# Side-chain swaps in a nanobody against a Lactococcus bacteriocin immunity protein

Target, a bacteriocin immunity protein from an unclassified Lactococcus: MKTKETFLEELYHLVLSVDVTADERPAFLRAKQALEEGQDLQKVALNLKRELSPIMVEQKFSEEGLAFFKRLSKEYLGLGPKGAVFIL

Starting binder, a nanobody of 119 residues: QVKLQESGGGLVQPGESLTLSCAVSVRNSGILSGGWYRQAPGKQREMVASISITGSTDYLDSVKGRFTVSRDNTKNTVKLQMNSLKPEDTAIYYCNARILTADGSEDYWGQGTQVTVSS

The predicted pose of the binder on its target:
């Protein structure tokens, strides 16, 4: 799993990216702000996944947003194909 | 492929200045953080300066006030301004950066550039 510092760095990049769409950007910004306020990393990642899932269903991701979404569970929730950490 | 290329090393006299530059070959991605390490013969590699995505910097105590790290996100470069150079600064200087690509973020290293401060 990646660290909170890495998560913030990636979110900072995504919030400012010119390629990220208006459908995606508010979710990235809310996640960034939640981490800055000291909320639990895995709780923030779960909420972010919930907010981004409709965008995946509707295929409205930017290239960068899609790449991030595909890694989110493995890298920040510990939910990988090979039995990472379970989170509730 | 991510590639880091250092430039700006050389031979200088004590008290002189050098600017090291690190060019990062990345498209549709970004430098999350960057920095400079150095290694003198027979010594361990040590962090010299780092710069975060927000621009926050950190320095090895012995270079504070003499060295300045900076970044240019438009040109995908990280630079190290080295002023008031001393013989103790002689080393191979390596660029290091954490780079975000579609496959995630990872640390990358340059090949190194020699800085020699004559005594």
């Amino acid at each position: 799993m990646k660290t909170k510092e890495t998560f913030l760095e990636e979110l900072y990049h995504l919030v400012l990216s010119v390629d990220v769409t208006a459908d995606e950007r508010p979710a990235f910004l809310r996640a960034k702000q939640a981490l800055e306020e000291g909320q639990d990393l895995q709780k923030v990642a779960l909420n972010l996944k919930r907010e981004l899932s409709p965008i995946m269903v509707e295929q409205k991701f930017s290239e960068e947003g899609l790449a991030f979404f595909k890694r989110l569970s493995k890298e920040y929730l510990g939910l990988g194909p090979k039995g990472a950490v379970f989170i509730l | 492929q991510v590639k880091l290329q250092e430039s700006g090393g050389g031979l200088v006299q004590p008290g002189e200045s050098l600017t090291l530059s690190c060019a990062v070959s990345v498209r549709n991605s970004g430098i999350l953080s960057g920095g400079w390490y150095r290694q003198a013969p027979g010594k361990q590699r040590e962090m010299v300066a780092s710069i975060s995505i927000t621009g926050s910097t950190d320095y090895l105590d012995s270079v504070k006030g003499r060295f300045t790290v900076s970044r240019d996100n438009t040109k995908n470069t990280v630079k190290l301004q080295m002023n008031s150079l001393k013989p103790e600064d002689t080393a191979i200087y390596y660029c290091n950066a954490r780079i975000l690509t579609a496959d995630g973020s990872e640390d990358y290293w340059g090949q190194g550039t020699q800085v020699t401060v004559s005594s």

The site was a largely helical face of the target. At the start, binder Leu32 in the CDR1 loop lay against target Glu9 and Glu10. In CDR2, Ile53 covered target Glu9, Tyr12 and His13, and Thr54 also met Tyr12. In CDR3, Leu100 rested on target Glu10 and His13, while Ser105 hydrogen-bonded to target Lys2 and Glu10.

All structures and changes in binding were computed, not measured. Numbering runs sequentially along each chain and follows no antibody scheme.

## Round 1: glycine 30 to asparagine, alanine 102 to asparagine

The pair gave a predicted gain and became the running best. Binder Gly30 had only grazed target His13, whereas Asn30 lay against it and formed a hydrogen bond. Binder Asn102 turned marginal contacts into packing on target Ala67, a hydrogen bond to Glu63 and a backbone hydrogen bond to Arg71. The amides probably helped by reaching polar partners, though neither was tested alone.

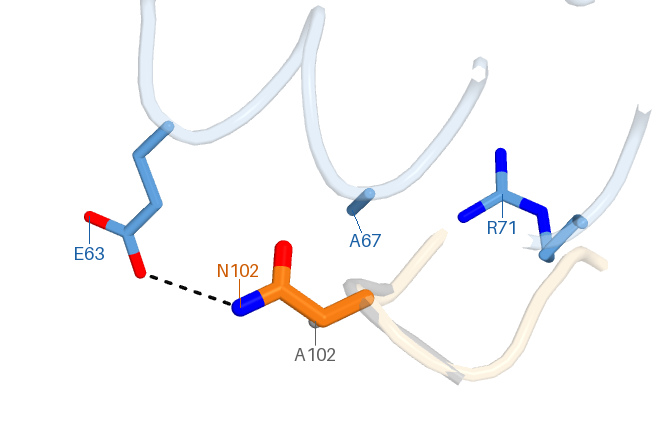
Alanine 102 to asparagine, with the old side chain in gray, the new one in orange and target Glu63, Ala67 and Arg71 in blue. These views use one predicted model apiece and draw its polar contacts as dashes; only those that persist from model to model count as bonds in the text.

## Round 2: threonine 54 to isoleucine, arginine 98 to tyrosine

A large predicted loss followed, and the variant could not be placed reliably on the target. In the running best, binder Thr54 touched target Tyr12, and binder Arg98 formed a salt bridge with target Glu9. Tyrosine could not supply that charge, a plausible cost that could not be separated from the swap at 54.

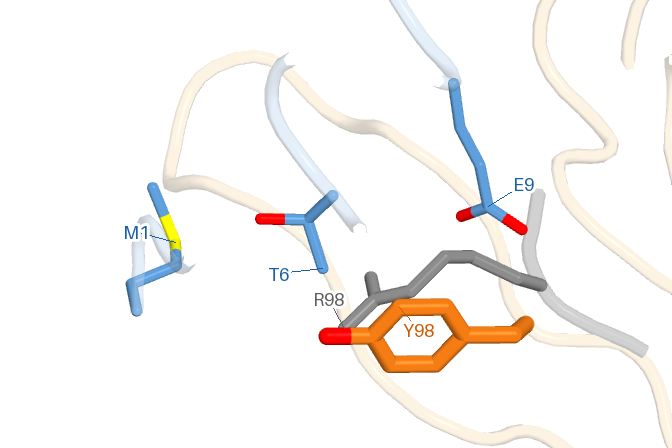
Arginine 98 to tyrosine, overlaid on the earlier pose beside target Met1, Thr6 and Glu9.

## Round 3: serine 29 to aspartate

This single swap caused a large predicted loss. Binder Ser29 had made no lasting target contact, and the variant had no dependable pose, so the contacts did not explain the result.

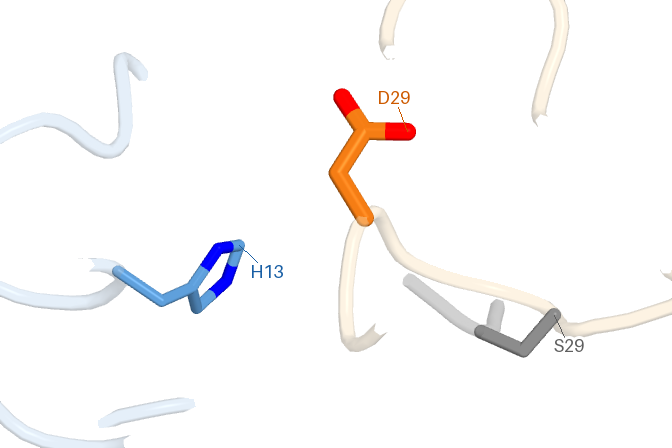
Serine 29 to aspartate, overlaid on the earlier pose near target His13.

## Round 4: asparagine 30 to leucine, isoleucine 53 to histidine, serine 105 to tyrosine

The outcome was a large predicted loss, with no trustworthy model of the complex. The swaps removed the side chains that hydrogen-bonded to target His13 (binder Asn30) and Glu10 (binder Ser105), and put a polar ring where binder Ile53 had met target Glu9 and Tyr12. Any of these could have contributed.

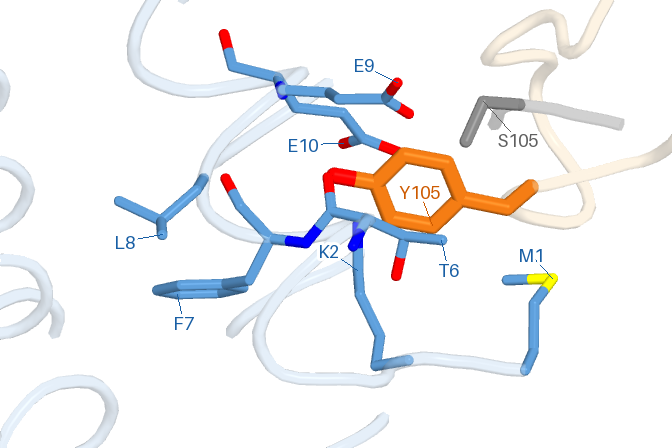
Serine 105 to tyrosine, overlaid on the earlier pose among target residues including Lys2, Thr6 and Glu10.

## Round 5: leucine 32 to lysine, leucine 100 to serine, asparagine 102 to arginine

Together these produced a large predicted loss and left the pose uncertain. Both binder leucines had leaned on target His13, and binder Asn102 had bonded to target Glu63. Extra positive charge near an acidic surface apparently did not make up for giving up those side chains.

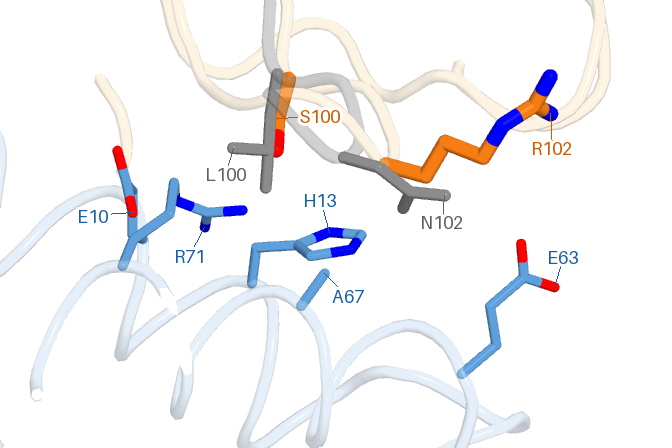
Asparagine 102 to arginine and leucine 100 to serine, overlaid on the earlier pose with target Glu10, His13, Glu63, Ala67 and Arg71.

## Round 6: serine 29 to aspartate, asparagine 30 to tyrosine, leucine 100 to tryptophan

A predicted gain made this variant the running best. Binder Trp100 kept the leucine's contacts with target Glu10 and His13 and extended to Leu14, Glu64 and Phe68. Binder Tyr30 stayed against target His13 while hydrogen-bonding to Glu64. Binder Asp29 made a backbone hydrogen bond to target His13, and binder Arg27 gained a salt bridge with target Asp19.

The larger rings probably filled the space between the target's helices better, although no swap could be credited alone. Aspartate 29, costly by itself in round 3, was accommodated in this company.

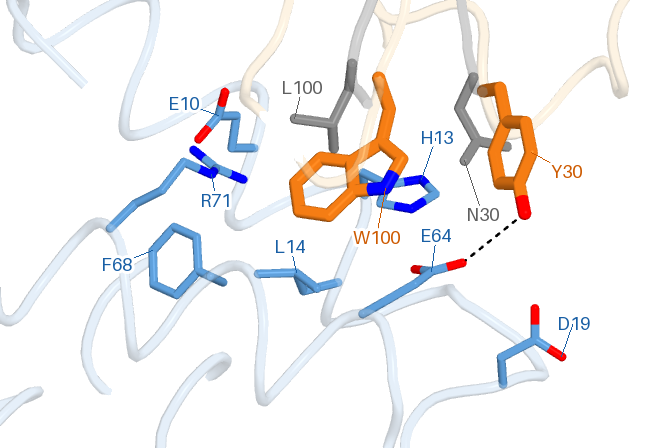
Leucine 100 to tryptophan and asparagine 30 to tyrosine, with target residues including His13, Leu14, Glu64 and Phe68.

## Round 7: leucine 32 to tyrosine

The swap brought a large predicted loss. Binder Leu32 had sat against target Glu9 and His13, and no reliable pose emerged with tyrosine. The ring may have been too bulky for that space.

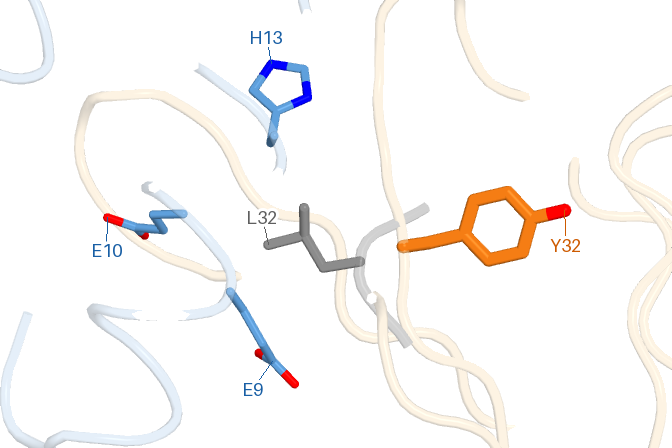
Leucine 32 to tyrosine, overlaid on the earlier pose with target Glu9, Glu10 and His13.

## Round 8: serine 52 to arginine

The predicted gain was large, and the swap was carried forward. Binder Ser52 had lacked a stable partner, but Arg52 formed salt bridges with target Glu5 and Glu9 and lay along Glu9. These glutamates sat one helical turn apart, a spacing that probably suited arginine's long reach and broad, positive tip. Elsewhere, binder Arg27 and Asp29 gained hydrogen bonds to target Ser17 and His13, respectively, while some packing on target His13 and Glu64 was lost.

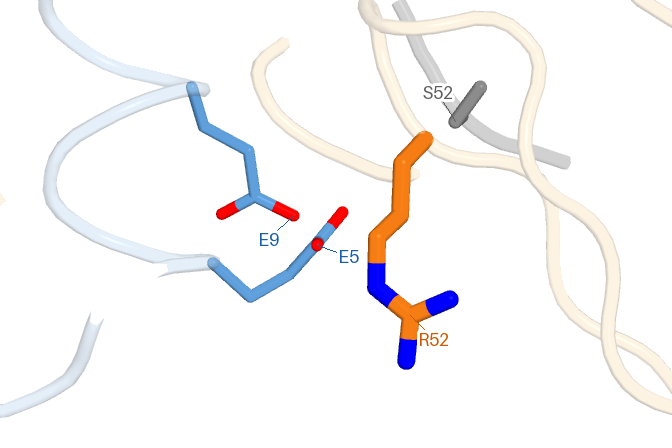
Serine 52 to arginine, with target Glu5 and Glu9.

## Round 9: isoleucine 53 to phenylalanine

Phenylalanine led to a predicted loss. It retained the isoleucine's contacts with target Glu9 and Tyr12 and added Glu5 and Leu8. However, binder Arg52 no longer lay along target Glu9, and the hydrogen bonds gained in round 8 disappeared. The ring may have won its wider contact by disturbing more useful interactions.

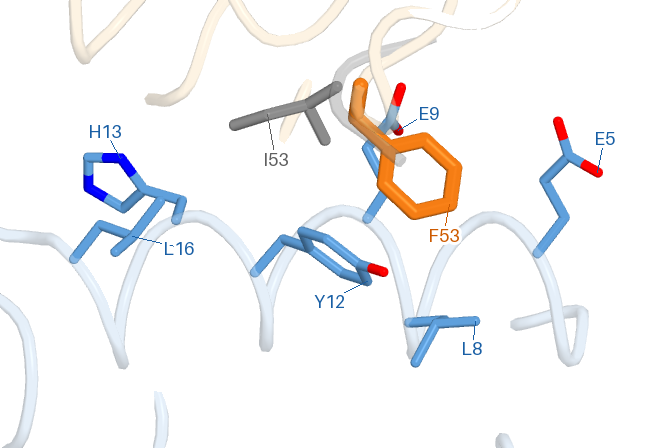
Isoleucine 53 to phenylalanine, with target residues including Glu5, Leu8, Glu9 and Tyr12.

## Round 10: tyrosine 30 to serine, leucine 32 to methionine, threonine 54 to phenylalanine

This set ended in a large predicted loss, without a credible pose. Serine was probably too short to span target His13 and Glu64 as binder Tyr30 had. Phenylalanine may have crowded target Leu8, Glu9 and Tyr12, where binder Thr54 had nestled, and the methionine's share was unknown.

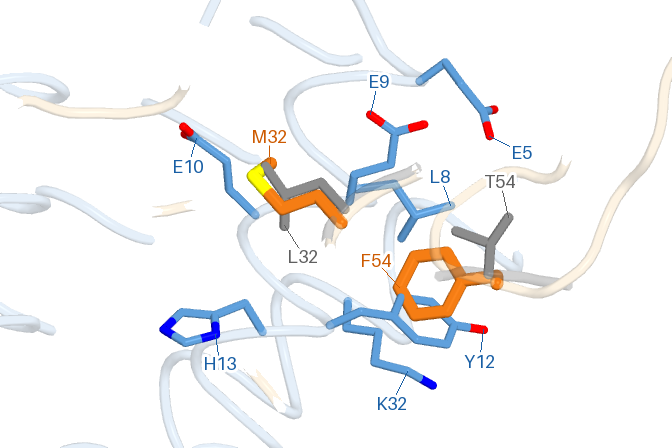
Threonine 54 to phenylalanine and leucine 32 to methionine, overlaid on the earlier pose with target residues including Leu8, Glu9 and Tyr12.

## Round 11: arginine 27 to proline, isoleucine 53 to valine, arginine 98 to histidine

The variant showed a large predicted loss. Binder Pro27 gave up the arginine's links to target Ser17 and Asp19, and binder His98 only brushed target Glu9 where there had been a salt bridge. Binder Val53 kept the isoleucine's partners, which made the missing arginines the likelier cause.

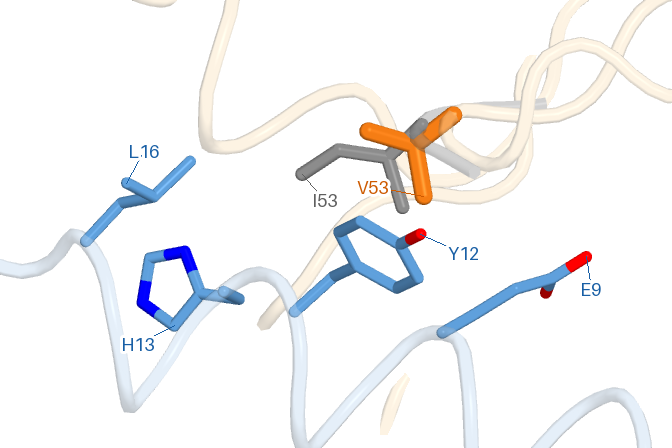
Isoleucine 53 to valine, with target Glu9, Tyr12, His13 and Leu16.

## Round 12: arginine 27 to glycine, tyrosine 30 to leucine, isoleucine 53 to leucine

A large loss was predicted, and the binder's placement was unresolved. Glycine could not reproduce the salt bridge from binder Arg27 to target Asp19, nor leucine the hydrogen bond from binder Tyr30 to target Glu64. Altered branching at binder position 53 may also have mattered.

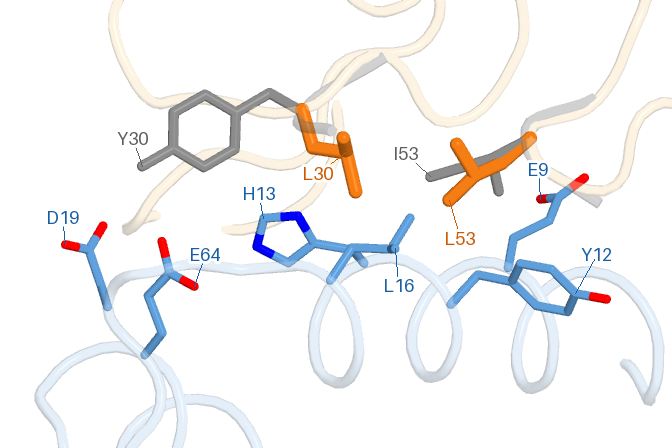
Isoleucine 53 to leucine and tyrosine 30 to leucine, overlaid on the earlier pose with target residues including Tyr12, His13 and Glu64.

## Round 13: threonine 54 to glycine, asparagine 102 to arginine

These swaps resulted in a large predicted loss. Binder Gly54 lost the threonine's packing and kept only a faint touch on target Tyr12. Binder Arg102 formed a salt bridge with target Glu63 but dropped the asparagine's contacts with Glu64, Ala67 and Arg71. The new charge pair apparently could not offset the lost close fit.

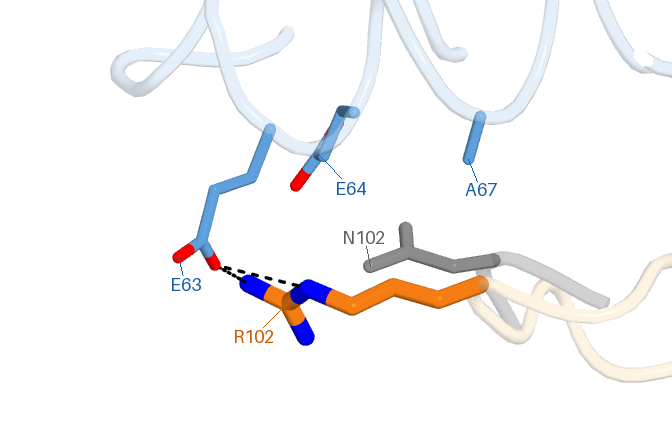
Asparagine 102 to arginine, with target Glu63, Glu64 and Ala67.

## Round 14: arginine 98 to tyrosine, asparagine 102 to aspartate

Against the running best, this was a predicted loss. Binder Tyr98 traded the salt bridge with target Glu9 for a hydrogen bond to Lys2 and contact with Thr6. Binder Asp102 held on to target Ala67 and Arg71 but put a negative charge beside Glu63. Both swaps plausibly worsened the charge match.

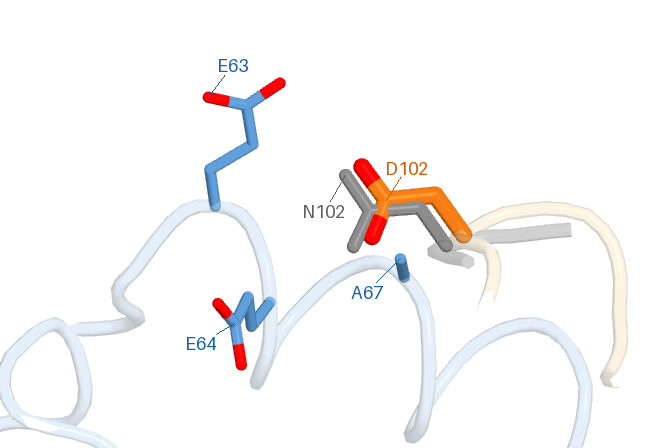
Asparagine 102 to aspartate, with target Glu63, Glu64 and Ala67.

## Round 15: leucine 32 to isoleucine, arginine 98 to lysine, threonine 101 to proline

The predicted loss was large, and the pose shifted. Binder Ile32 still met target Glu9, but binder Lys98, despite its charge, did not keep the salt bridge. Binder Trp100 came away from target Glu10 and Leu14, perhaps because the adjacent proline reshaped CDR3.

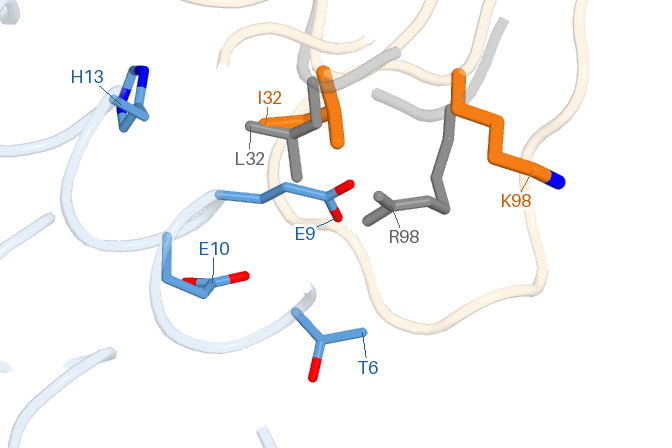
Leucine 32 to isoleucine and arginine 98 to lysine, with target Thr6, Glu9, Glu10 and His13.

## Round 16: isoleucine 53 to glutamine, asparagine 102 to arginine, serine 105 to alanine

The combination yielded a large predicted loss. Binder Gln53 kept target Tyr12 but lost Glu9, and binder Arg102 retained only the backbone hydrogen bond to target Arg71. Binder Arg52 also lost its salt bridge with target Glu5. Binder Ala105 engaged target Glu10 more closely than the serine had, apparently too little to compensate.

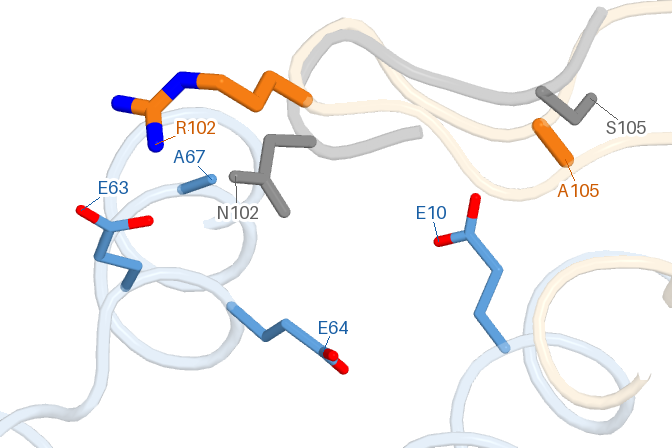
Asparagine 102 to arginine and serine 105 to alanine, with target Glu10, Glu63, Glu64 and Ala67.

## The final design and what the target favored

The best design came from round 8 and carried Asp29, Tyr30, Arg52, Trp100 and Asn102. It showed a large predicted gain over the start, with a confidently modelled interface.

Final sequence: QVKLQESGGGLVQPGESLTLSCAVSVRNDYILSGGWYRQAPGKQREMVASIRITGSTDYLDSVKGRFTVSRDNTKNTVKLQMNSLKPEDTAIYYCNARIWTNDGSEDYWGQGTQVTVSS

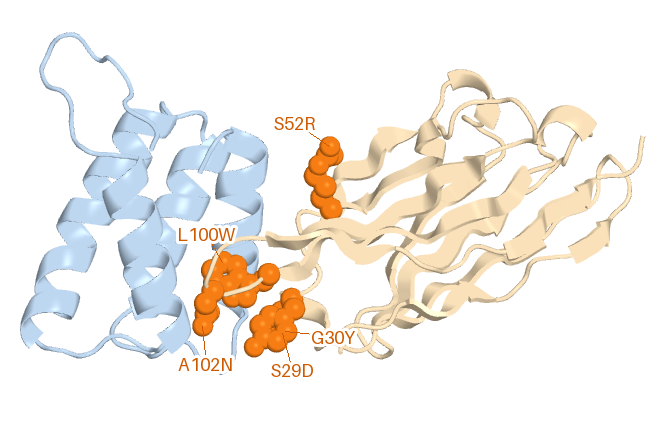
The whole final complex, with the target in pale blue, the binder in pale orange and side chains that differ from the start as orange spheres.

The predictions favored binder arginines placed to reach specific acids: Arg52 at target Glu5 and Glu9, Arg98 at target Glu9, and Arg27 at target Asp19. Of these, only Arg52 was tested in isolation. They also favored, as part of a set with Asp29, aromatic binder residues around target His13, with Tyr30 bonding to target Glu64 and Trp100 reaching target Leu14 and Phe68. Moderately sized side chains at binder Leu32, Ile53 and Thr54 suited the helix bearing target Glu9 and Tyr12, and a neutral amide at binder position 102 suited the area around target Ala67.

The predictions disfavored aromatic rings at binder positions 32 and 53, each tested alone, and Asp29 without its accompanying swaps. On the less direct evidence of combined swaps, they also disfavored replacing binder Arg27, Tyr30, Thr54 or Arg98, and placing either charge at position 102.